Researcher: The site on this bacterial DUF6504 domain-containing protein is mostly strands, with aromatic and aliphatic side chains lying among polar and charged ones. A binder has to cover the greasy parts while compensating the polar groups for the water they lose. Ours is a nanobody, and numbering runs sequentially along each chain.

The target sequence is: MITEIDEPIKVGAVFGADCIGGKKIKPVWFAWKGRQYRIKEVTYTWTNKEGRAVIYYFSVTDSQNLYEIAYNTETMVWRLMAVEVEG

The starting nanobody is: EVQLVESGGGLVQAGGSLRLFCAASGFTFSNYAMSWLRQAPGKRREWVALIHYDGGTQYADSVKDRFTISRDNAKNTVSLQMNSLKPEDTAIYFCARHDRGIPPSRADEGSYWGQGTQVTVSS

This is the structural model for those sequences.
């Protein structure tokens, strides 16, 4: 089941040369509604442009659910876009 | 309006190769990630490959090292080179504009895809 969220979140990320999918950024945790979620794995990435803004998308798992999170490189805001609950 | 037209499908023997093409129109092609999906008879549509707007690629484990996705932004096309084909690769293959999704195979939620092209791999 996929639930659309589309809310700003806090994300801890590592920047550098060994990031996933050619991105120089790897998210490692995010916080949403007072809870912190540790990212066990980035399962997919993709990148689109919206106007002049490059948007990095990450599909991530905490071993329970899949989450779609997005980073707008123009605004420097992370958003939780959707959650897929396993089951 | 967004249009995606797949071509290049056909009948091929196991171990053979085939190249699929997708012609895109109605949007700024160079801004979007693009995907190939497939649907075998009686099965759910599954993600095959993705190419980022800037050319980075990702593949499903079942096709890794056998399939290569590429794009040509000057021609608004996406290609899928399929090598070492197996009977289990038999499916209708769809080109999709990858807007959103977890998993990527859920391209029907705000994404666009074409009518598909049939690939049949005989043993």
């Amino acid at each position: 089941m996929i639930t659309e969220i589309d809310e700003p979140i806090k994300v801890g990320a590592v920047f550098g040369a060994d990031c996933i999918g050619g991105k120089k950024i790897k998210p490692v945790w995010f916080a949403w509604k007072g809870r912190q979620y540790r990212i066990k794995e980035v399962t997919y990435t993709w990148t689109n442009k919206e106007g002049r803004a490059v948007i990095y998308y990450f599909s991530v798992t905490d071993s329970q659910n899949l989450y779609e999170i997005a980073y707008n490189t123009e605004t420097m805001v992370w958003r939780l876009m959707a959650v897929e609950v396993e089951g | 309006e967004v249009q995606l037209v797949e071509s290049g499908g056909g009948l091929v023997q196991a171990g053979g190769s085939l190249r699929l093409f997708c012609a895109a129109s109605g949007f700024t092609f160079s801004n979007y990630a693009m995907s190939w999906l497939r649907q075998a008879p009686g099965k759910r549509r599954e993600w095959v490959a993705l190419i980022h707007y800037d050319g980075g690629t990702q593949y499903a484990d079942s096709v890794k090292d056998r399939f290569t996705i590429s794009r040509d932004n000057a021609k608004n096309t996406v290609s899928l080179q399929m090598n070492s084909l197996k009977p289990e690769d038999t499916a209708i293959y769809f080109c999709a504009r990858h807007d959103r999704g977890i998993p990527p195979s859920r391209a029907d939620e705000g994404s666009y895809w074409g009518q598909g092209t049939q690939v049949t791999v005989s043993s």

Modeller: All structures and binding outcomes here are computed predictions, not measurements. Each candidate is compared with the reference, the best design so far. Residues belong to the binder unless I assign them to the target.

Researcher: Evaluate the effect of L50T on affinity for the target.

Modeller: No discernible effect is predicted. This CDR2 mutation trades leucine for a smaller, polar side chain. Neither version has a reliable pose from which to read contacts, and the start remains the reference.

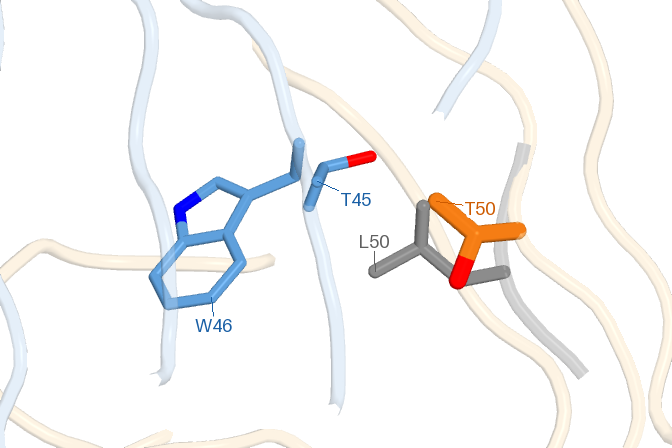
L50T beside target T45 and W46, with the old side chain gray, the new one orange and target residues blue. Dashes in these pictures mark polar contacts in a single prediction; the discussion ignores those that don't recur across predictions.

Researcher: Would Y32F, L50F and H52L together be a gain or a loss?

Modeller: A predicted loss. CDR1 loses a hydroxyl, while CDR2 gains a ring at 50 and loses a polar one at 52. The surface is greasier, but its placement is too uncertain to explain the result.

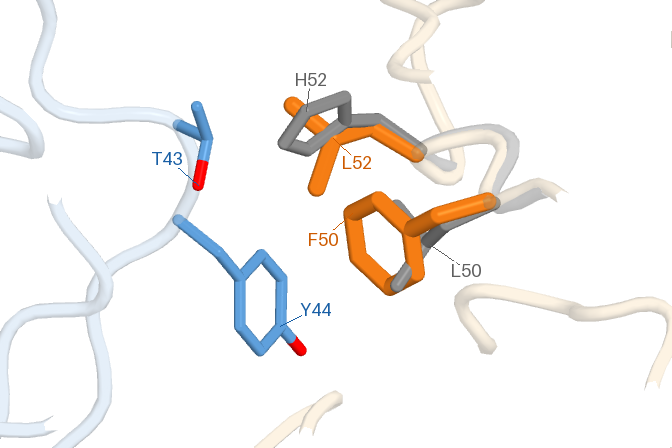
H52L and L50F near target T43 and Y44, with the old binder laid onto the new pose.

Researcher: Could you describe briefly how H98F fares against the reference?

Modeller: It fares worse in the prediction. Phenylalanine keeps a ring at this CDR3 position but lacks histidine's hydrogen-bonding nitrogens. That may matter, though no dependable pose confirms it.

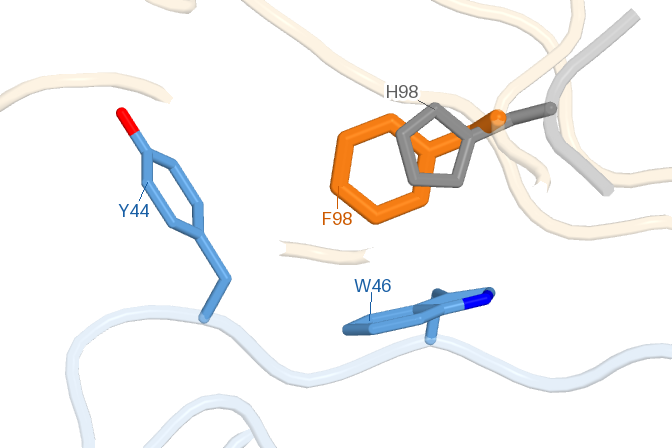
H98F with target Y44 and W46.

Researcher: So if I introduce Y53T, H98Y and I102R, does binding go down?

Modeller: Yes, predicted binding drops. CDR2 loses an aromatic ring, while CDR3 takes a larger ring at 98 and a charge at 102. Their effects cannot be separated.

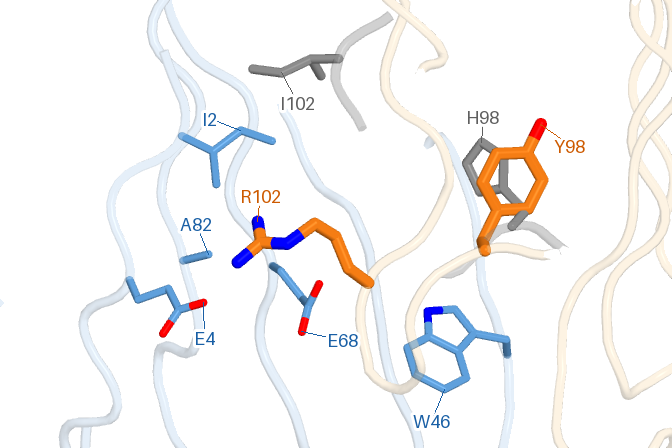
I102R and H98Y near target I2, E4, W46 and E68, with the old binder laid onto the new pose.

Researcher: Is binding worse or better with N31S, A33V and G101M?

Modeller: Worse, as modelled. CDR1 gets a shorter side chain at 31 and a branched one at 33, and methionine replaces a flexible CDR3 glycine. With the pose unsettled, the cause stays open.

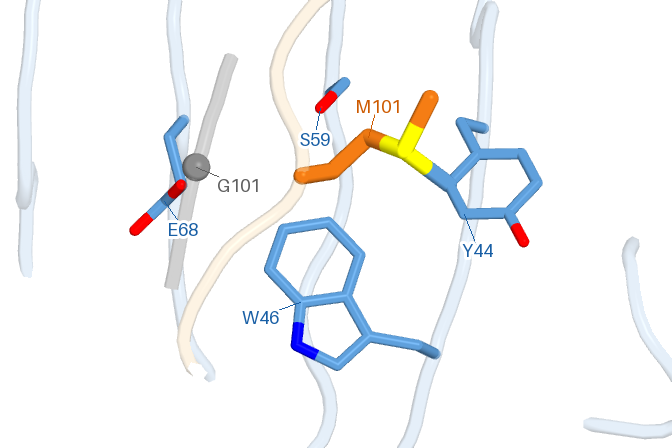
G101M with target Y44, W46, S59 and E68.

Researcher: Evaluate what H98W does to affinity.

Modeller: Predicted affinity decreases. Tryptophan offers more aromatic surface than histidine but needs more room. Added bulk may suit this position poorly, although I have no trustworthy contacts to show it.

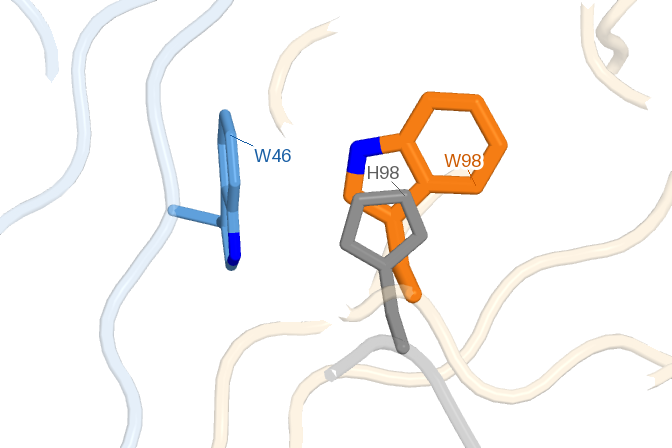
H98W beside target W46.

Researcher: Would A33Q, H98V and D99V be a gain or a loss?

Modeller: A computed loss. CDR1 gains a longer polar side chain, and two polar CDR3 residues become branched and hydrophobic. The binding geometry is unresolved, and no single mutation can take the blame.

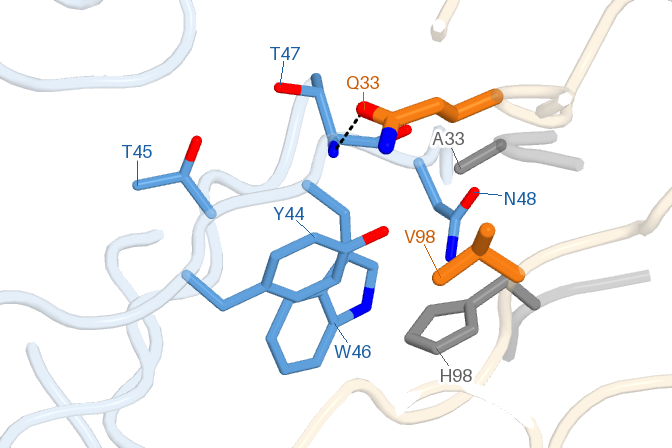
A33Q and H98V along target Y44 to N48.

Researcher: How does the candidate with A33V, I102V and E109D fare against the reference?

Modeller: It is predicted to fare worse. Position 33 grows, while 102 and 109 in CDR3 each lose a carbon. These are conservative mutations, and no reliable pose accounts for their cost.

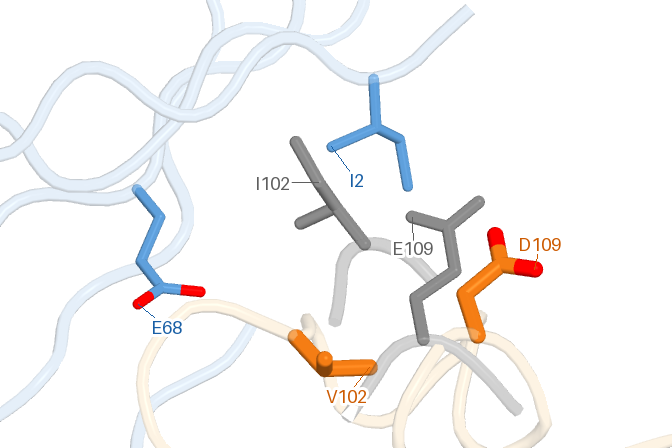
I102V and E109D near target I2 and E68, with the old binder laid onto the new pose.

Researcher: So if I introduce H52T, does binding go down?

Modeller: No, it holds steady in the prediction. Threonine is smaller but keeps this CDR2 position able to hydrogen bond. Placement remains uncertain, and the mutation is not kept.

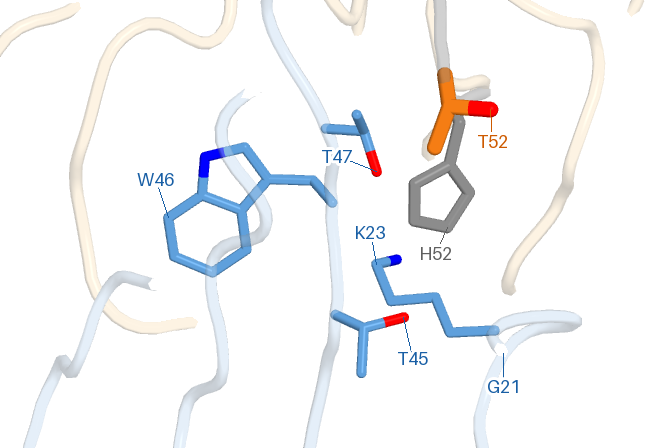
H52T with target G21, K23 and T45 to T47.

Researcher: Is binding worse or better with Q58E, G101K and P103K?

Modeller: Worse, by prediction. They add a negative charge to CDR2 and two positive charges to CDR3, also altering its backbone freedom. Without a settled pose, I cannot distinguish charge effects from shape effects.

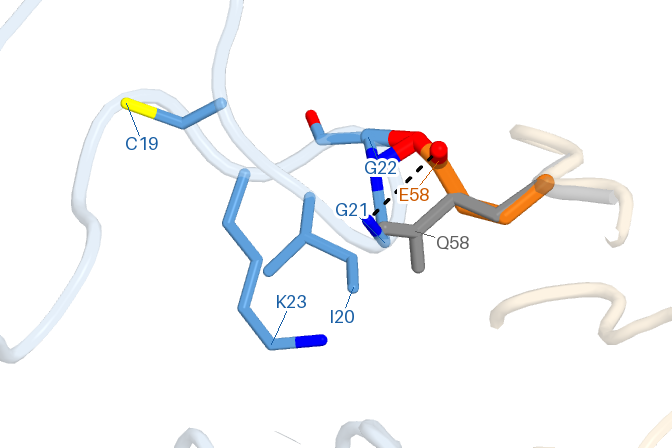
Q58E near target C19 to K23, with the old binder laid onto the new pose.

Researcher: Evaluate the effect of P103S on affinity.

Modeller: Predicted affinity increases, and this candidate becomes the reference. There is now a credible pose, in which S103 only grazes target S59, L66 and E84. Such light contact explains little. Proline restricts the backbone and lacks an amide hydrogen, so I infer that serine lets CDR3 adopt a more suitable shape.

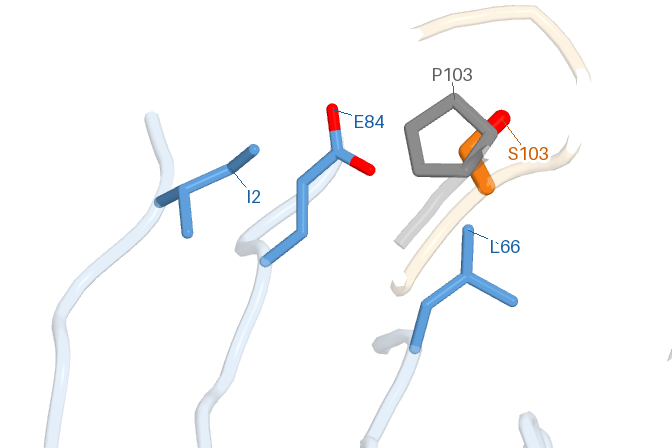
P103S with target I2, L66 and E84.

Researcher: Would S35A, D99E and S103F be a gain or a loss?

Modeller: A predicted loss. In the reference, S35 in CDR1 brushes target Y44, the D99 backbone hydrogen bonds to target W46, and S103 makes its light contacts. The candidate no longer has a dependable pose. Phenylalanine might crowd the loop, but either accompanying mutation could be responsible.

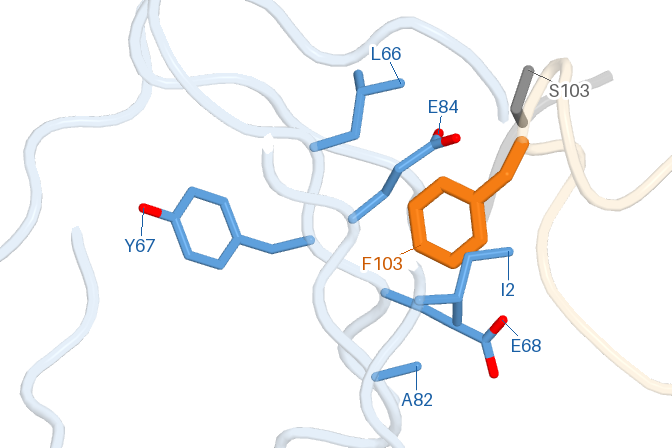
S103F among target I2, L66, Y67, E68, A82 and E84.

Researcher: How does E109Y fare against the reference?

Modeller: It fares far better in the prediction and joins P103S in the reference. Glutamate hardly reaches target I2, whereas tyrosine rests against it and hydrogen bonds to target E4. A ring tipped with a hydroxyl seems well matched to neighbouring hydrophobic and acidic residues. Removing a negative charge near target E4 may also help.

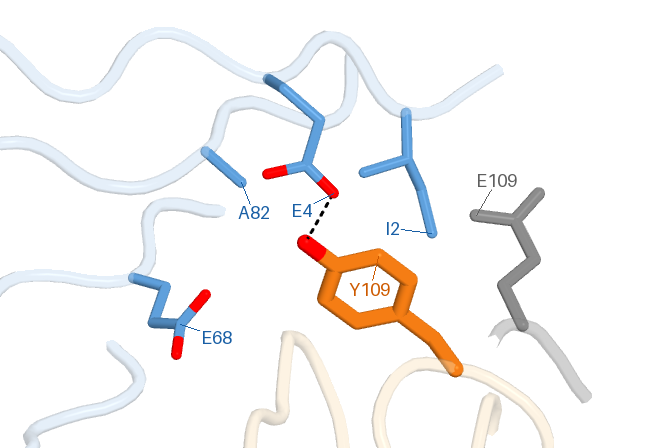
E109Y near target I2, E4, E68 and A82, with the old binder laid onto the new pose.

Researcher: So if I introduce Y109R, does binding go down?

Modeller: Yes, predicted binding drops sharply. Arginine still lies against target I2 and replaces the hydrogen bond with salt bridges to target E4 and E68, while I102 gains contact with target E84. These contacts do not explain the drop. Perhaps the salt bridges fail to repay the cost of dehydrating charges and ordering a flexible side chain.

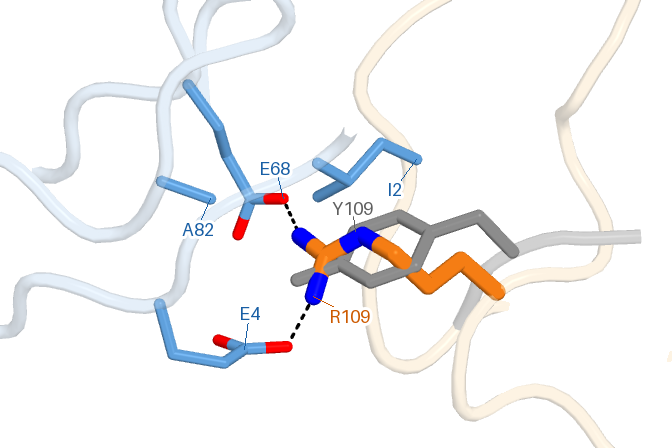
Y109R with target I2, E4, E68 and A82.

Researcher: Is binding worse or better with H98M?

Modeller: Worse, as computed. H98 nestles against target Y44 and W46, and its backbone hydrogen bonds to target W46 and N48. Methionine preserves the packing but loses the bond to target W46. Since phenylalanine and tryptophan also fall short, a compact polar ring may position this backbone best.

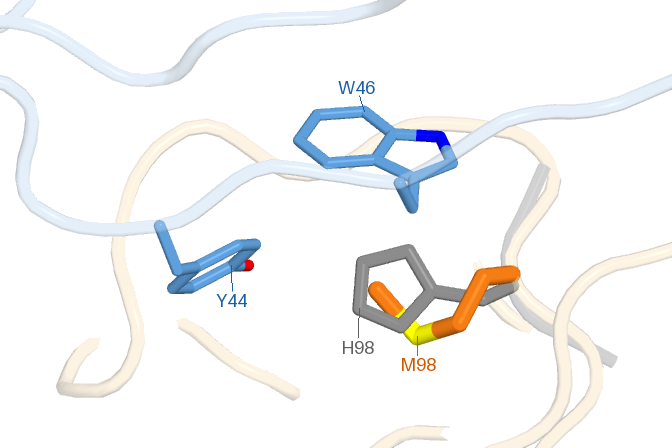
H98M beside target Y44 and W46.

Researcher: Evaluate the effect of S103G on affinity.

Modeller: Predicted affinity decreases greatly. In the current reference, the S103 backbone hydrogen bonds to target Y44, but glycine makes no lasting contact. New contacts from W47 and L50 to target Y44, and from I102 to target E84, do not compensate. Glycine may leave the loop too loose, where proline constrains it unsuitably.

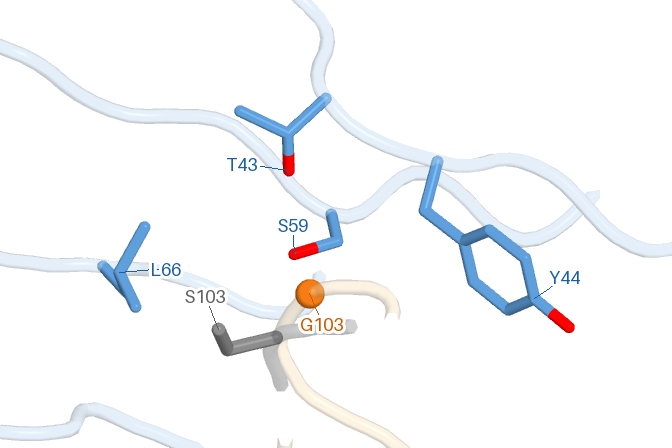
S103G with target T43, Y44, S59 and L66.

Researcher: Would N31F, Y53K and R106T be a gain or a loss?

Modeller: A large predicted loss. In the reference, N31 packs against target K49 and pairs with its backbone. Y53 pairs with the backbone of target T47 and covers target T47, N48, K49 and V54. R106 in CDR3 forms a salt bridge with target E84. The candidate cannot be placed reliably. Threonine cannot supply that salt bridge, but its share of the loss is unknown.

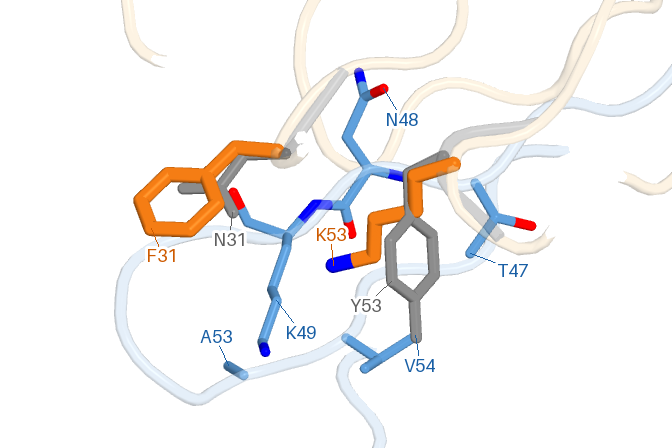
Y53K and N31F near target T47, N48, K49 and V54, with the candidate laid onto the earlier design's pose.

Researcher: How does the candidate with N31D, H52N and Y53I fare against the reference?

Modeller: It fares better in the prediction, and all three mutations are kept. D31 retains the packing and backbone bond with target K49, whose charge it may complement. N52, like histidine, sits against target W46 and T47 and hydrogen bonds to the latter's backbone and side chain. I53 touches target T47 and K49 but gives up tyrosine's backbone bond and other packing, while Y32 gains contact with target N48. No mutation can be credited alone.

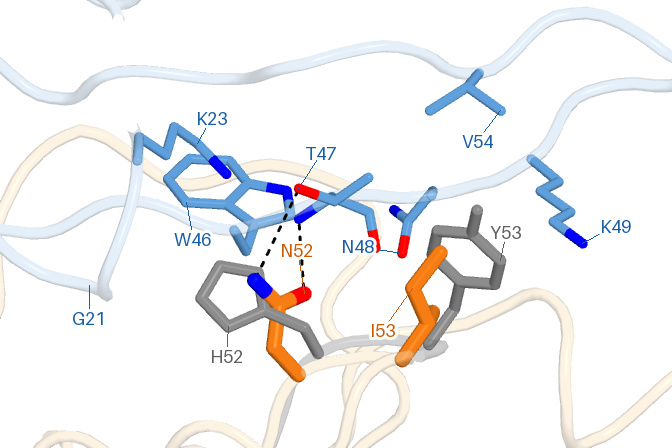
H52N and Y53I with target G21, K23, W46 to K49 and V54.

Researcher: Which design ranks best overall?

Modeller: The one carrying N31D, H52N, Y53I, P103S and E109Y. It is predicted to bind far better than the start, with a confidently modelled interface.

Its sequence is: EVQLVESGGGLVQAGGSLRLFCAASGFTFSDYAMSWLRQAPGKRREWVALINIDGGTQYADSVKDRFTISRDNAKNTVSLQMNSLKPEDTAIYFCARHDRGISPSRADYGSYWGQGTQVTVSS

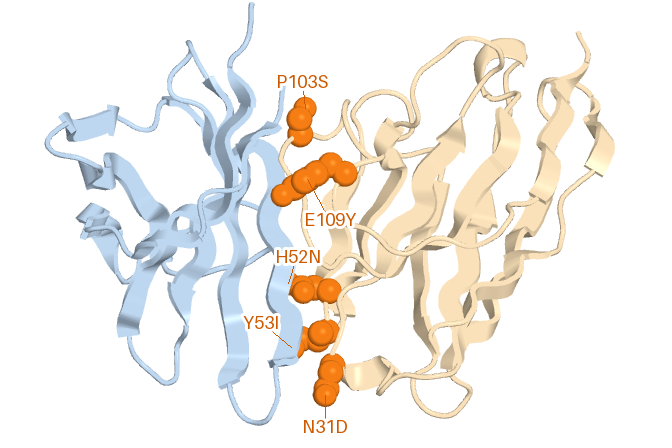
The final complex, with the target pale blue, the binder pale orange and side chains that differ from the start as orange spheres.

Researcher: What does this target want from a binder?

Modeller: The predictions favor packing and hydrogen bonds along the target strand from Y44 to K49. A33, framework W47, L50, H98 and P104 cover its aromatic residues. D31, A33, N52, Q58, H98 and D99 supply hydrogen bonds, many through backbone. Histidine is preferred at 98, while 52 accepts several polar side chains.

On the target's other strands, they favor hydrophobic contact flanked by partners for the acids. I102 lies among target I2, L66, Y67, A82 and V83. R100 pairs with target E4 and E68, and R106 with target E84, although no candidate isolates these three positions. The clearest preferences are tyrosine at 109, reaching target I2 and E4, and serine at 103, probably for loop shape.

They disfavor proline or glycine at 103, phenylalanine, tryptophan or methionine at 98, and glutamate or arginine at 109, even though arginine adds salt bridges.